# Designing a nanobody against a Polyphaga acylphosphatase

The target is acylphosphatase-1-like isoform X1 from Polyphaga: MVNSKFCLLFVFLGLKLSENEKVSDMNSDDKLFSVKFEIYGRVQGVFFRKYTQSEATKLGVKGWCRNTDRDTVEGTLEGSKKRLNAMKHWLQTKGSPKSRIDRAVFQDEHEIEGFTFDGFTSRSTVLVSEFHRTNQLSHIFG

The starting binder is a nanobody, numbered sequentially along its chain: QVQLVESGGGLVQAGGSLRLSCAASGSIFIGNAMGWYRQAPGKQRELVAAITYSGRPYYADSVKGRFTLSRDNAKNTVYLQMNSLKPEDTAVYYCNVDGGDDYWGQGTQVTVSS

The two are predicted to dock like this:
């Protein structure tokens, strides 16, 4: 039997931990969320995407980011609420060493049933006409 | 094969000018920011200038007013015009595509003699 004192003592109201259940209690990251983001400022040409990927990987946040023709960086984050809040804080206040973050926008945050990305990736935008002119798949990751 | 080819380096007297070029092959030029970095012997590589996806440039304080960065999307090329050169501008200059971690050119030597 799982130690019912844990479940009961605290916030007894039915908080219950079981070794047989998923780690889905309120102390865990059992709920996953997806949120879209867009970051304004000096965020292109300063390795912002590389550092975003590094921080997301460190925090266990999955998703992607890319440069836009608005001179921003945009993407999607997936993770527990706690991990997403840590990632949002980093995107709002720190970024890469040479970046300057003027504004961060987060939109469409919603619960998801499972991860849809296999990690966190930095993407490039490839125009259809440029893609058509090339035979090399590796250039996509340019 | 993705390639970045720098050119335009050389030896120049203080106060002189050089124009560096970086031509990107493949499709990595479109939709990406481009940058110039430099590394002097015994020093860390430092940002010189970068130009955004939309073509807005920005510069390190040490080169503002002397260097001008531009991009020519039709030629997949960025240009760094370097005026009023100083001996402290002596370095290997590297082109970089801010579309991935490891896209650097081979570098071009700039040497400014007094």
């Amino acid at each position: 039997m799982v130690n019912s004192k844990f479940c009961l003592l605290f916030v007894f109201l039915g908080l219950k931990l079981s070794e047989n259940e998923k780690v889905s209690d309120m102390n865990s990251d059992d709920k996953l969320f997806s949120v879209k983001f867009e970051i304004y400022g000096r965020v292109q040409g300063v390795f912002f995407r590389k550092y975003t990927q590094s921080e997301a990987t460190k925090l266990g946040v999955k998703g992607w980011c890319r440069n836009t023709d608005r001179d921003t960086v945009e993407g999607t984050l997936e993770g527990s609420k706690k991990r997403l809040n840590a990632m949002k804080h980093w995107l709002q206040t720190k970024g890469s060493p040479k970046s300057r973050i003027d504004r961060a926008v987060f939109q469409d945050e919603h619960e998801i049933e499972g991860f849809t990305f296999d990690g966190f990736t930095s993407r490039s935008t490839v125009l259809v006409s440029e893609f058509h002119r090339t035979n090399q798949l590796s250039h996509i990751f340019g | 094969q993705v390639q970045l080819v720098e050119s335009g380096g050389g030896l120049v007297q203080a106060g002189g000018s050089l124009r560096l070029s970086c031509a990107a092959s493949g499709s990595i030029f479109i939709g990406n920011a481009m940058g110039w970095y430099r590394q002097a012997p015994g020093k860390q590589r430092e940002l010189v200038a970068a130009i955004t996806y939309s073509g807005r440039p920005y510069y390190a304080d040490s080169v503002k007013g002397r260097f001008t960065l531009s991009r020519d999307n039709a030629k997949n090329t960025v240009y760094l015009q370097m005026n009023s050169l100083k001996p402290e501008d002596t370095a290997v200059y590297y082109c970089n595509v801010d579309g991935g971690d490891d896209y650097w050119g081979q570098g071009t030597q700039v040497t400014v003699s007094s």

All structures and outcomes here are computed predictions, and none has been confirmed by experiment.

1. Would you expect T52I, in the binder's CDR2, to destabilise the predicted complex? Yes, it is likely much less stable than with the starting design. T52 rests against target Q44 and D71 and hydrogen-bonds to D71. Isoleucine lacks the hydroxyl for that bond, which may matter in this setting, though the candidate has no reliable pose to inspect. The starting design remains the current lead.

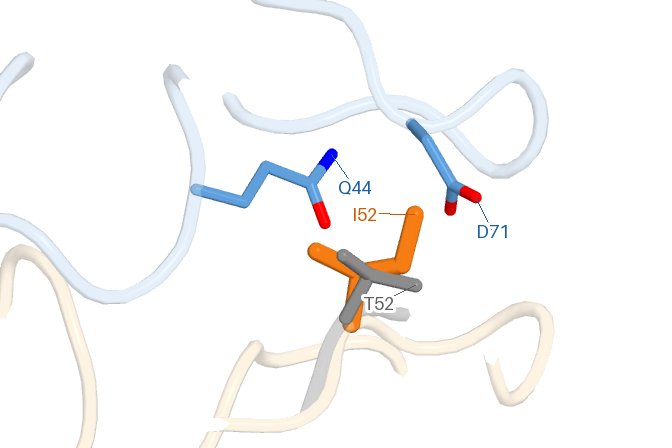
T52I overlaid on the earlier pose near target Q44 and D71, with the old side chain gray, the new one orange and target residues blue. Here and below, any dashes link polar atoms that lie close in one sampled model; a bond that most other predictions lack is treated as absent in the text.

2. Do A33V, R56N and G100L together weaken the predicted interaction? Yes, greatly, and they are dropped. In the current lead, A33 in CDR1 sits against target Q44, R56 in CDR2 forms a salt bridge with target D71, and G100 in CDR3 grazes target R49. The replacements add bulk at two small positions and remove a charge pair. No dependable pose emerges, and the blame cannot be assigned to any one of them.

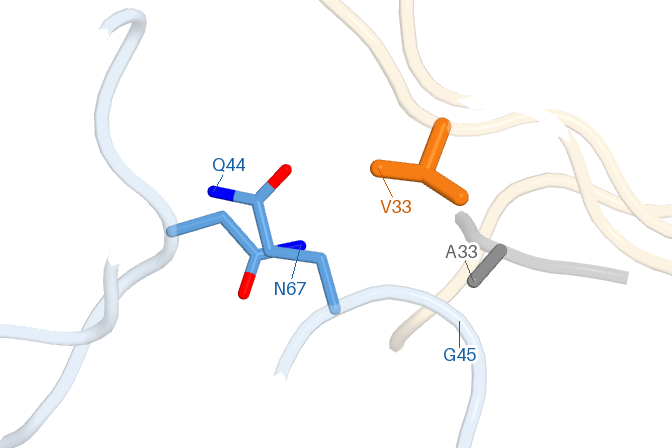
A33V with target Q44, G45 and N67.

3. Is the target predicted to be held more firmly with G31P, S54N and N96Q than by the current lead? No, far less firmly, so the lead stands. G31 in CDR1 lies at the edge of target N67 and T125, S54 in CDR2 hydrogen-bonds to target D71 through both backbone and side chain, and N96 in CDR3 leans on target F47. Proline restricts the backbone, and the other replacements lengthen side chains already in contact. Any of these could explain why the binder cannot be placed with confidence.

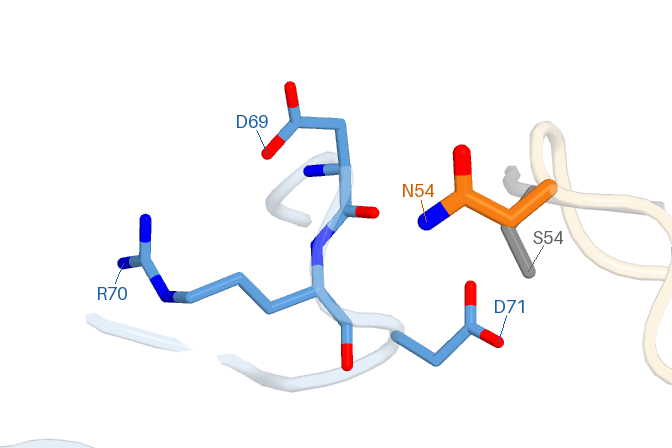
S54N overlaid on the earlier pose near target D69, R70 and D71.

4. Do Y53T, Y58D and D102E leave predicted binding better or worse than in the current lead? Much better, and this candidate becomes the lead. In CDR2, Y53 lies against target T68 and D69 and makes a backbone hydrogen bond to target Q44. T53 keeps that bond and adds others to Q44 and the T68 backbone. D58 turns the tyrosine's simple contact with target R42 into a salt bridge. In CDR3, D102 has no lasting contact, whereas the longer E102 lies against target F47 and K50 and forms a salt bridge with K50.

The pose also shifts. Binder L47 meets target R42, binder R56 and D98 settle against target D71 and F47 respectively, and binder S54 loses its backbone bond to D71. Pairing acids with the target's basic residues plausibly helps, but the gain belongs to the three replacements together.

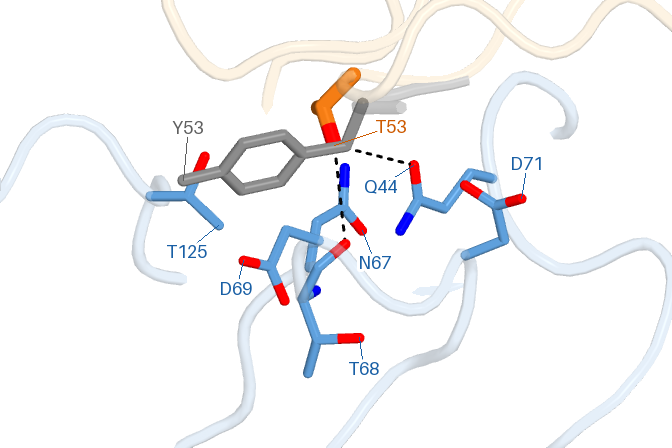
Y53T with target Q44, N67, T68, D69, D71 and T125.

5. Does T52I, now made in this new lead, reduce predicted binding? No, it increases it, and I52 is carried forward. Isoleucine gives up the hydrogen bond to target D71 but still packs against Q44 and D71. Binder Y37, R45 and T53 gain hydrogen bonds to target G45, K98 and N67 respectively, while binder A50, R56 and N96 lose some packing. The same replacement fares badly in the first candidate, so its effect depends on its surroundings. Perhaps the shifted pose and added polar contacts make the hydroxyl dispensable.

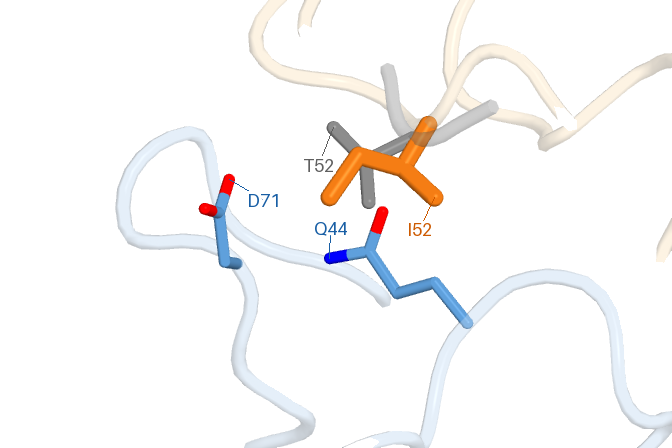
T52I with target Q44 and D71.

6. Would you expect E102Y to destabilise the modelled complex? Yes, it is likely far less stable, and E102 stays. The glutamate both touches target F47 and pairs with target K50. Tyrosine could in principle lie against F47, but it cannot form the salt bridge. The candidate yields no trustworthy pose, which suggests that a ring is a poor substitute for the charge.

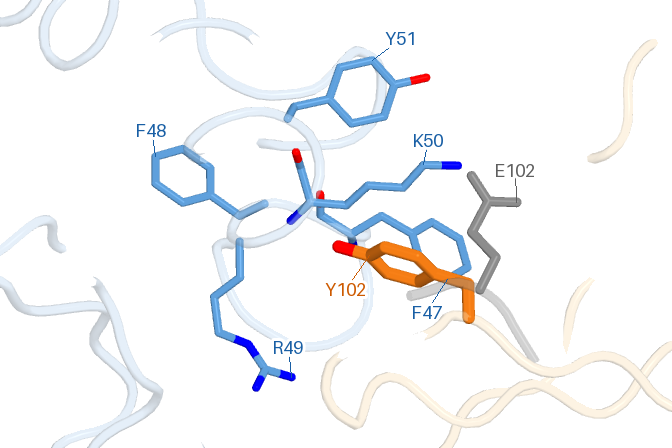
E102Y overlaid on the earlier pose near target F47, K50 and Y51.

7. Does S54Q weaken the predicted interaction? Yes, sharply, and it is set aside. S54 sits against target D69 and hydrogen-bonds to target D71. Glutamine can also donate hydrogen bonds, but its polar group is much farther from the backbone. With no convincing pose to examine, a reasonable inference is that this spot suits a short side chain.

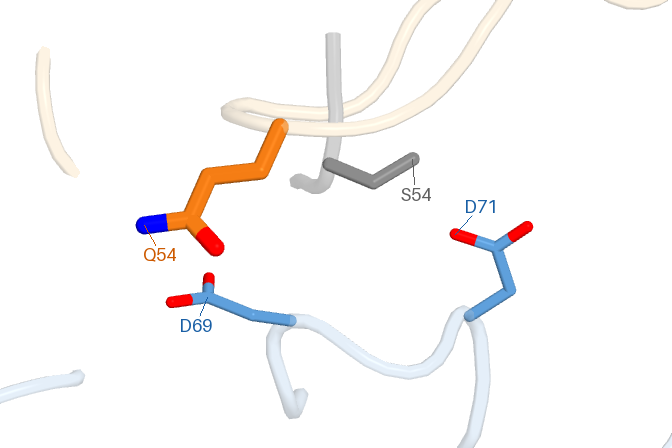
S54Q overlaid on the earlier pose near target D69 and D71.

8. Is the target predicted to be held more firmly with N96I than by the current lead? Yes, more firmly, and this becomes the new lead. By now N96 only brushes target F47, whereas isoleucine packs against it. A branched hydrocarbon probably suits the phenyl ring better than a polar amide does, especially with binder Y37 and W104 contacting the same residue.

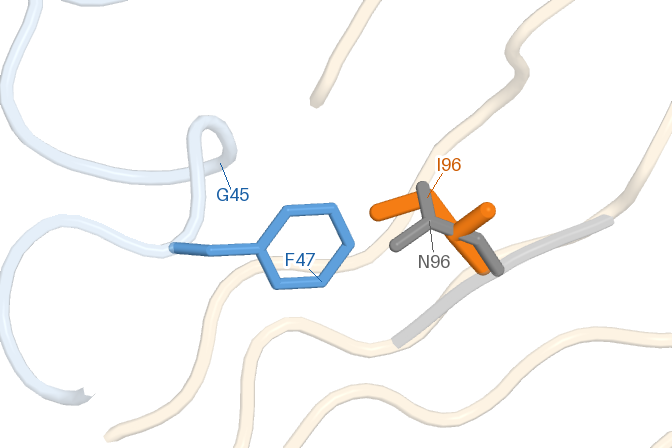
N96I with target G45 and F47.

9. Does T53Y, which restores the original tyrosine, leave predicted binding better or worse? Worse, so T53 is kept. Threonine makes backbone and side-chain hydrogen bonds with target Q44 and rests on target T68. Tyrosine loses these contacts and lies against target L127 instead. Binder R56 gains packing on target D71, but binder S54 loses its hydrogen bond there. The small hydroxyl side chain seems to fit this polar patch better than the large ring.

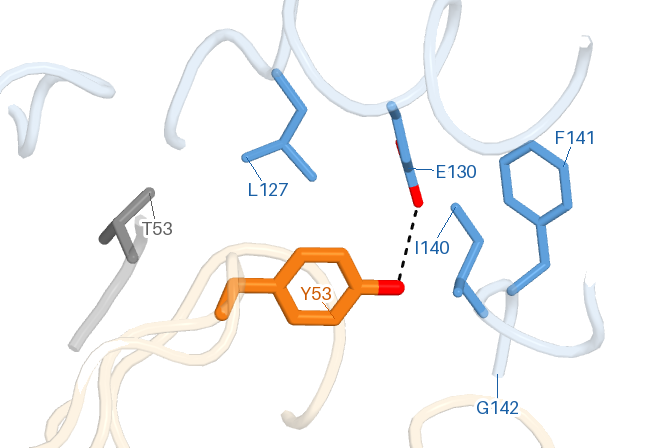
T53Y near target L127, E130 and F141, with the old binder overlaid on the new pose.

10. Do S54R, D98N and E102T together reduce predicted binding? Yes, severely, and none is retained. In the current lead, D98 in CDR3 hydrogen-bonds to the backbone of target G45, V46 and F47 and forms a salt bridge with target R49. The candidate neutralises that acid, removes the E102 charge facing target K50, and puts a long arginine where S54 bonds to target D71. No credible pose results. Losing two salt bridges is a plausible cause, though the three effects cannot be separated.

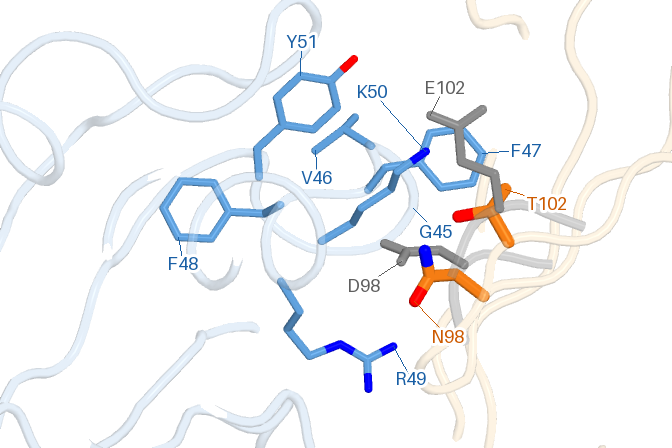
D98N and E102T overlaid on the earlier pose near target G45, V46, F47, R49 and K50.

11. Would you expect I30D to destabilise the predicted complex? No, stability likely stays about the same, and the current lead keeps I30. This CDR1 residue only skims target S124 and V126, and aspartate only skims S124. Such a large change in chemistry with so little effect suggests that the position is peripheral.

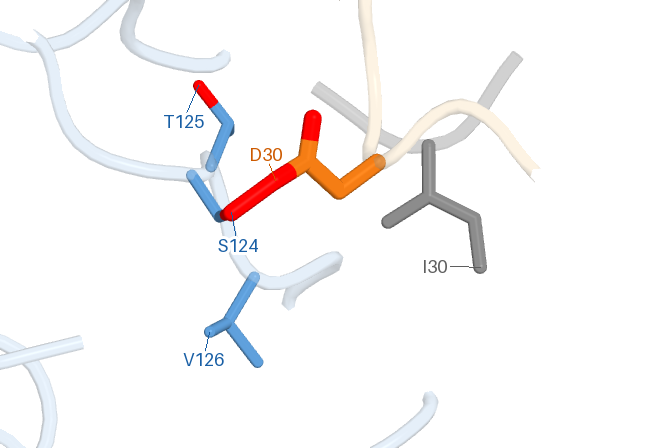
I30D with target S124, T125 and V126.

12. Do T53S, D58Y and E102L together weaken the predicted interaction? Yes, by a wide margin, and the lead is unchanged. Serine keeps the hydroxyl of T53 but lacks a methyl group that may help it pack on target T68. The other two replacements remove the acids paired with target R42 and K50. The pose becomes too uncertain to read, and although the lost charges are natural suspects, no single replacement is isolated.

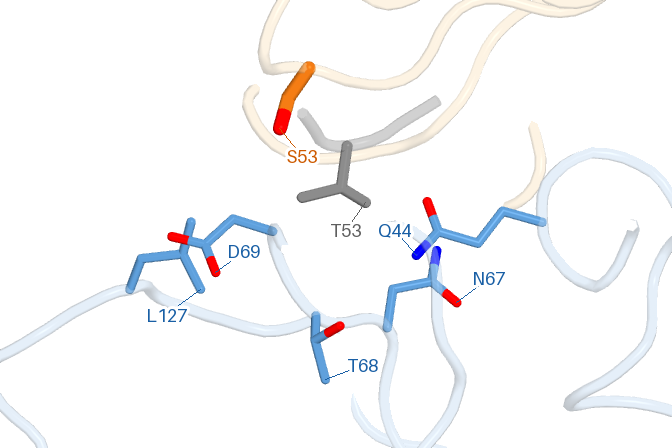
T53S overlaid on the earlier pose near target Q44, N67 and T68.

13. Is the target predicted to be held more firmly with G100K than by the current lead? No, much less firmly, so glycine stays. G100 makes only glancing contact with target R49, K50 and S122, and those contacts alone do not explain why the candidate has no reliable pose. Lysine may crowd the site, bring a positive charge too close to R49 and K50, or disturb a CDR3 shape that needs glycine.

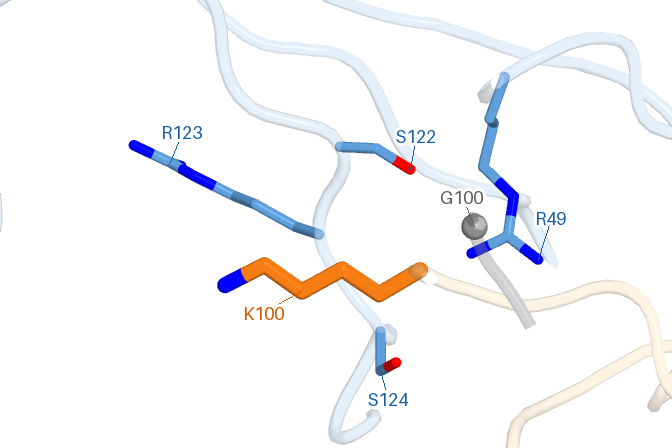
G100K overlaid on the earlier pose near target R49, S122, R123 and S124.

14. Does N32L leave predicted binding better or worse than in the current lead? Far worse, and it is discarded. N32 in CDR1 hydrogen-bonds to target R49. Leucine is similar in size but has no side-chain acceptor to offer the arginine. No well-defined pose is found, which suggests that this position needs its polar group.

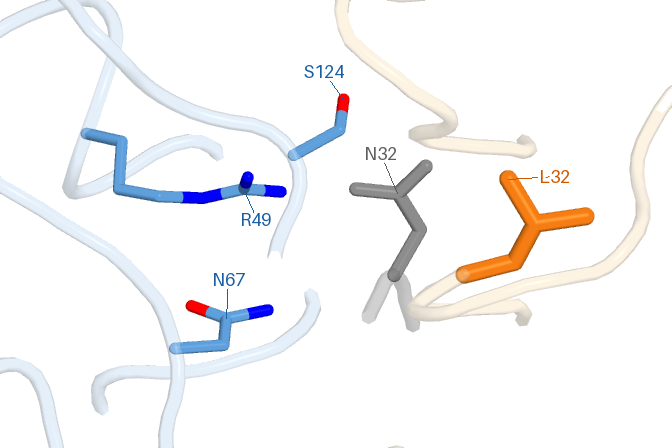
N32L overlaid on the earlier pose near target R49, N67 and S124.

15. Does E102F reduce predicted binding? Yes, drastically, so the glutamate remains. Like tyrosine, phenylalanine offers a ring near target F47 at the cost of the salt bridge with target K50, and it too leaves the binder without a dependable pose. Both results point to a preference for a flexible acid over an aromatic side chain.

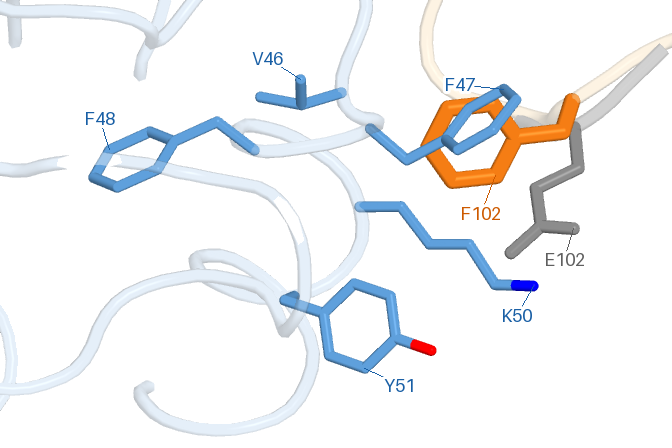
E102F overlaid on the earlier pose near target F47, K50 and Y51.

16. Would you expect D98E to destabilise the modelled complex? Yes, it is likely far less stable, and D98 is kept. Glutamate preserves the salt bridge with target R49 and the backbone bonds to target G45 and F47. It trades the bond to target V46 for bonds to F48 and N67, while binder A33 loses contact with target Q44. These changes do not readily explain so large a drop. The extra methylene may strain a fit that depends on aspartate's shorter reach.

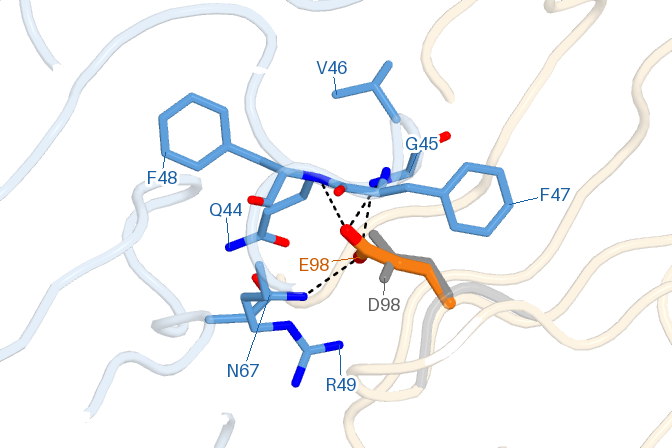
D98E near target G45, V46, F47, F48, R49 and N67, with the old binder overlaid on the new pose.

The best design overall is candidate 8, which carries T52I, Y53T, Y58D, N96I and D102E. It has a confidently modelled interface and is predicted to bind far better than the starting design.

Its sequence is: QVQLVESGGGLVQAGGSLRLSCAASGSIFIGNAMGWYRQAPGKQRELVAAIITSGRPDYADSVKGRFTLSRDNAKNTVYLQMNSLKPEDTAVYYCIVDGGDEYWGQGTQVTVSS

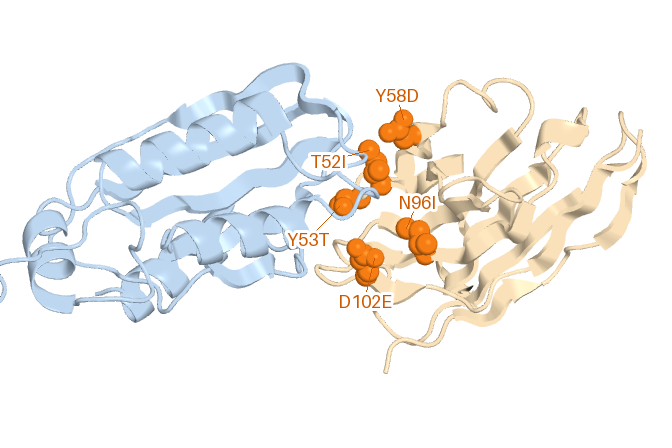
The whole final complex, with the target pale blue, the binder pale orange and side chains that differ from the start as orange spheres.

The predictions favor a binder that meets this target's basic residues with well-placed acids. Binder D98 pairs with target R49 and bonds to the backbone of the G45 to F47 loop, and it needs to be short as well as charged. Binder E102 pairs with target K50, and D58 with target R42, although D58 is never tested alone. Binder N32 supplies a further polar partner for R49.

Around target F47, the predictions favor nonpolar packing from binder I96, alongside the framework's Y37 and W104. Against target Q44, T68 and D71, they favor small hydroxyl side chains at binder positions 53 and 54, with R56 forming a salt bridge to D71. Isoleucine at binder position 52 helps only once the replacements at 53, 58 and 102 are in place, while position 30 tolerates either isoleucine or aspartate.

The changes they disfavor are aromatic rings at binder positions 53 and 102, longer side chains at 54 and 98, leucine at 32, and lysine at 100 beside the target's R49 and K50.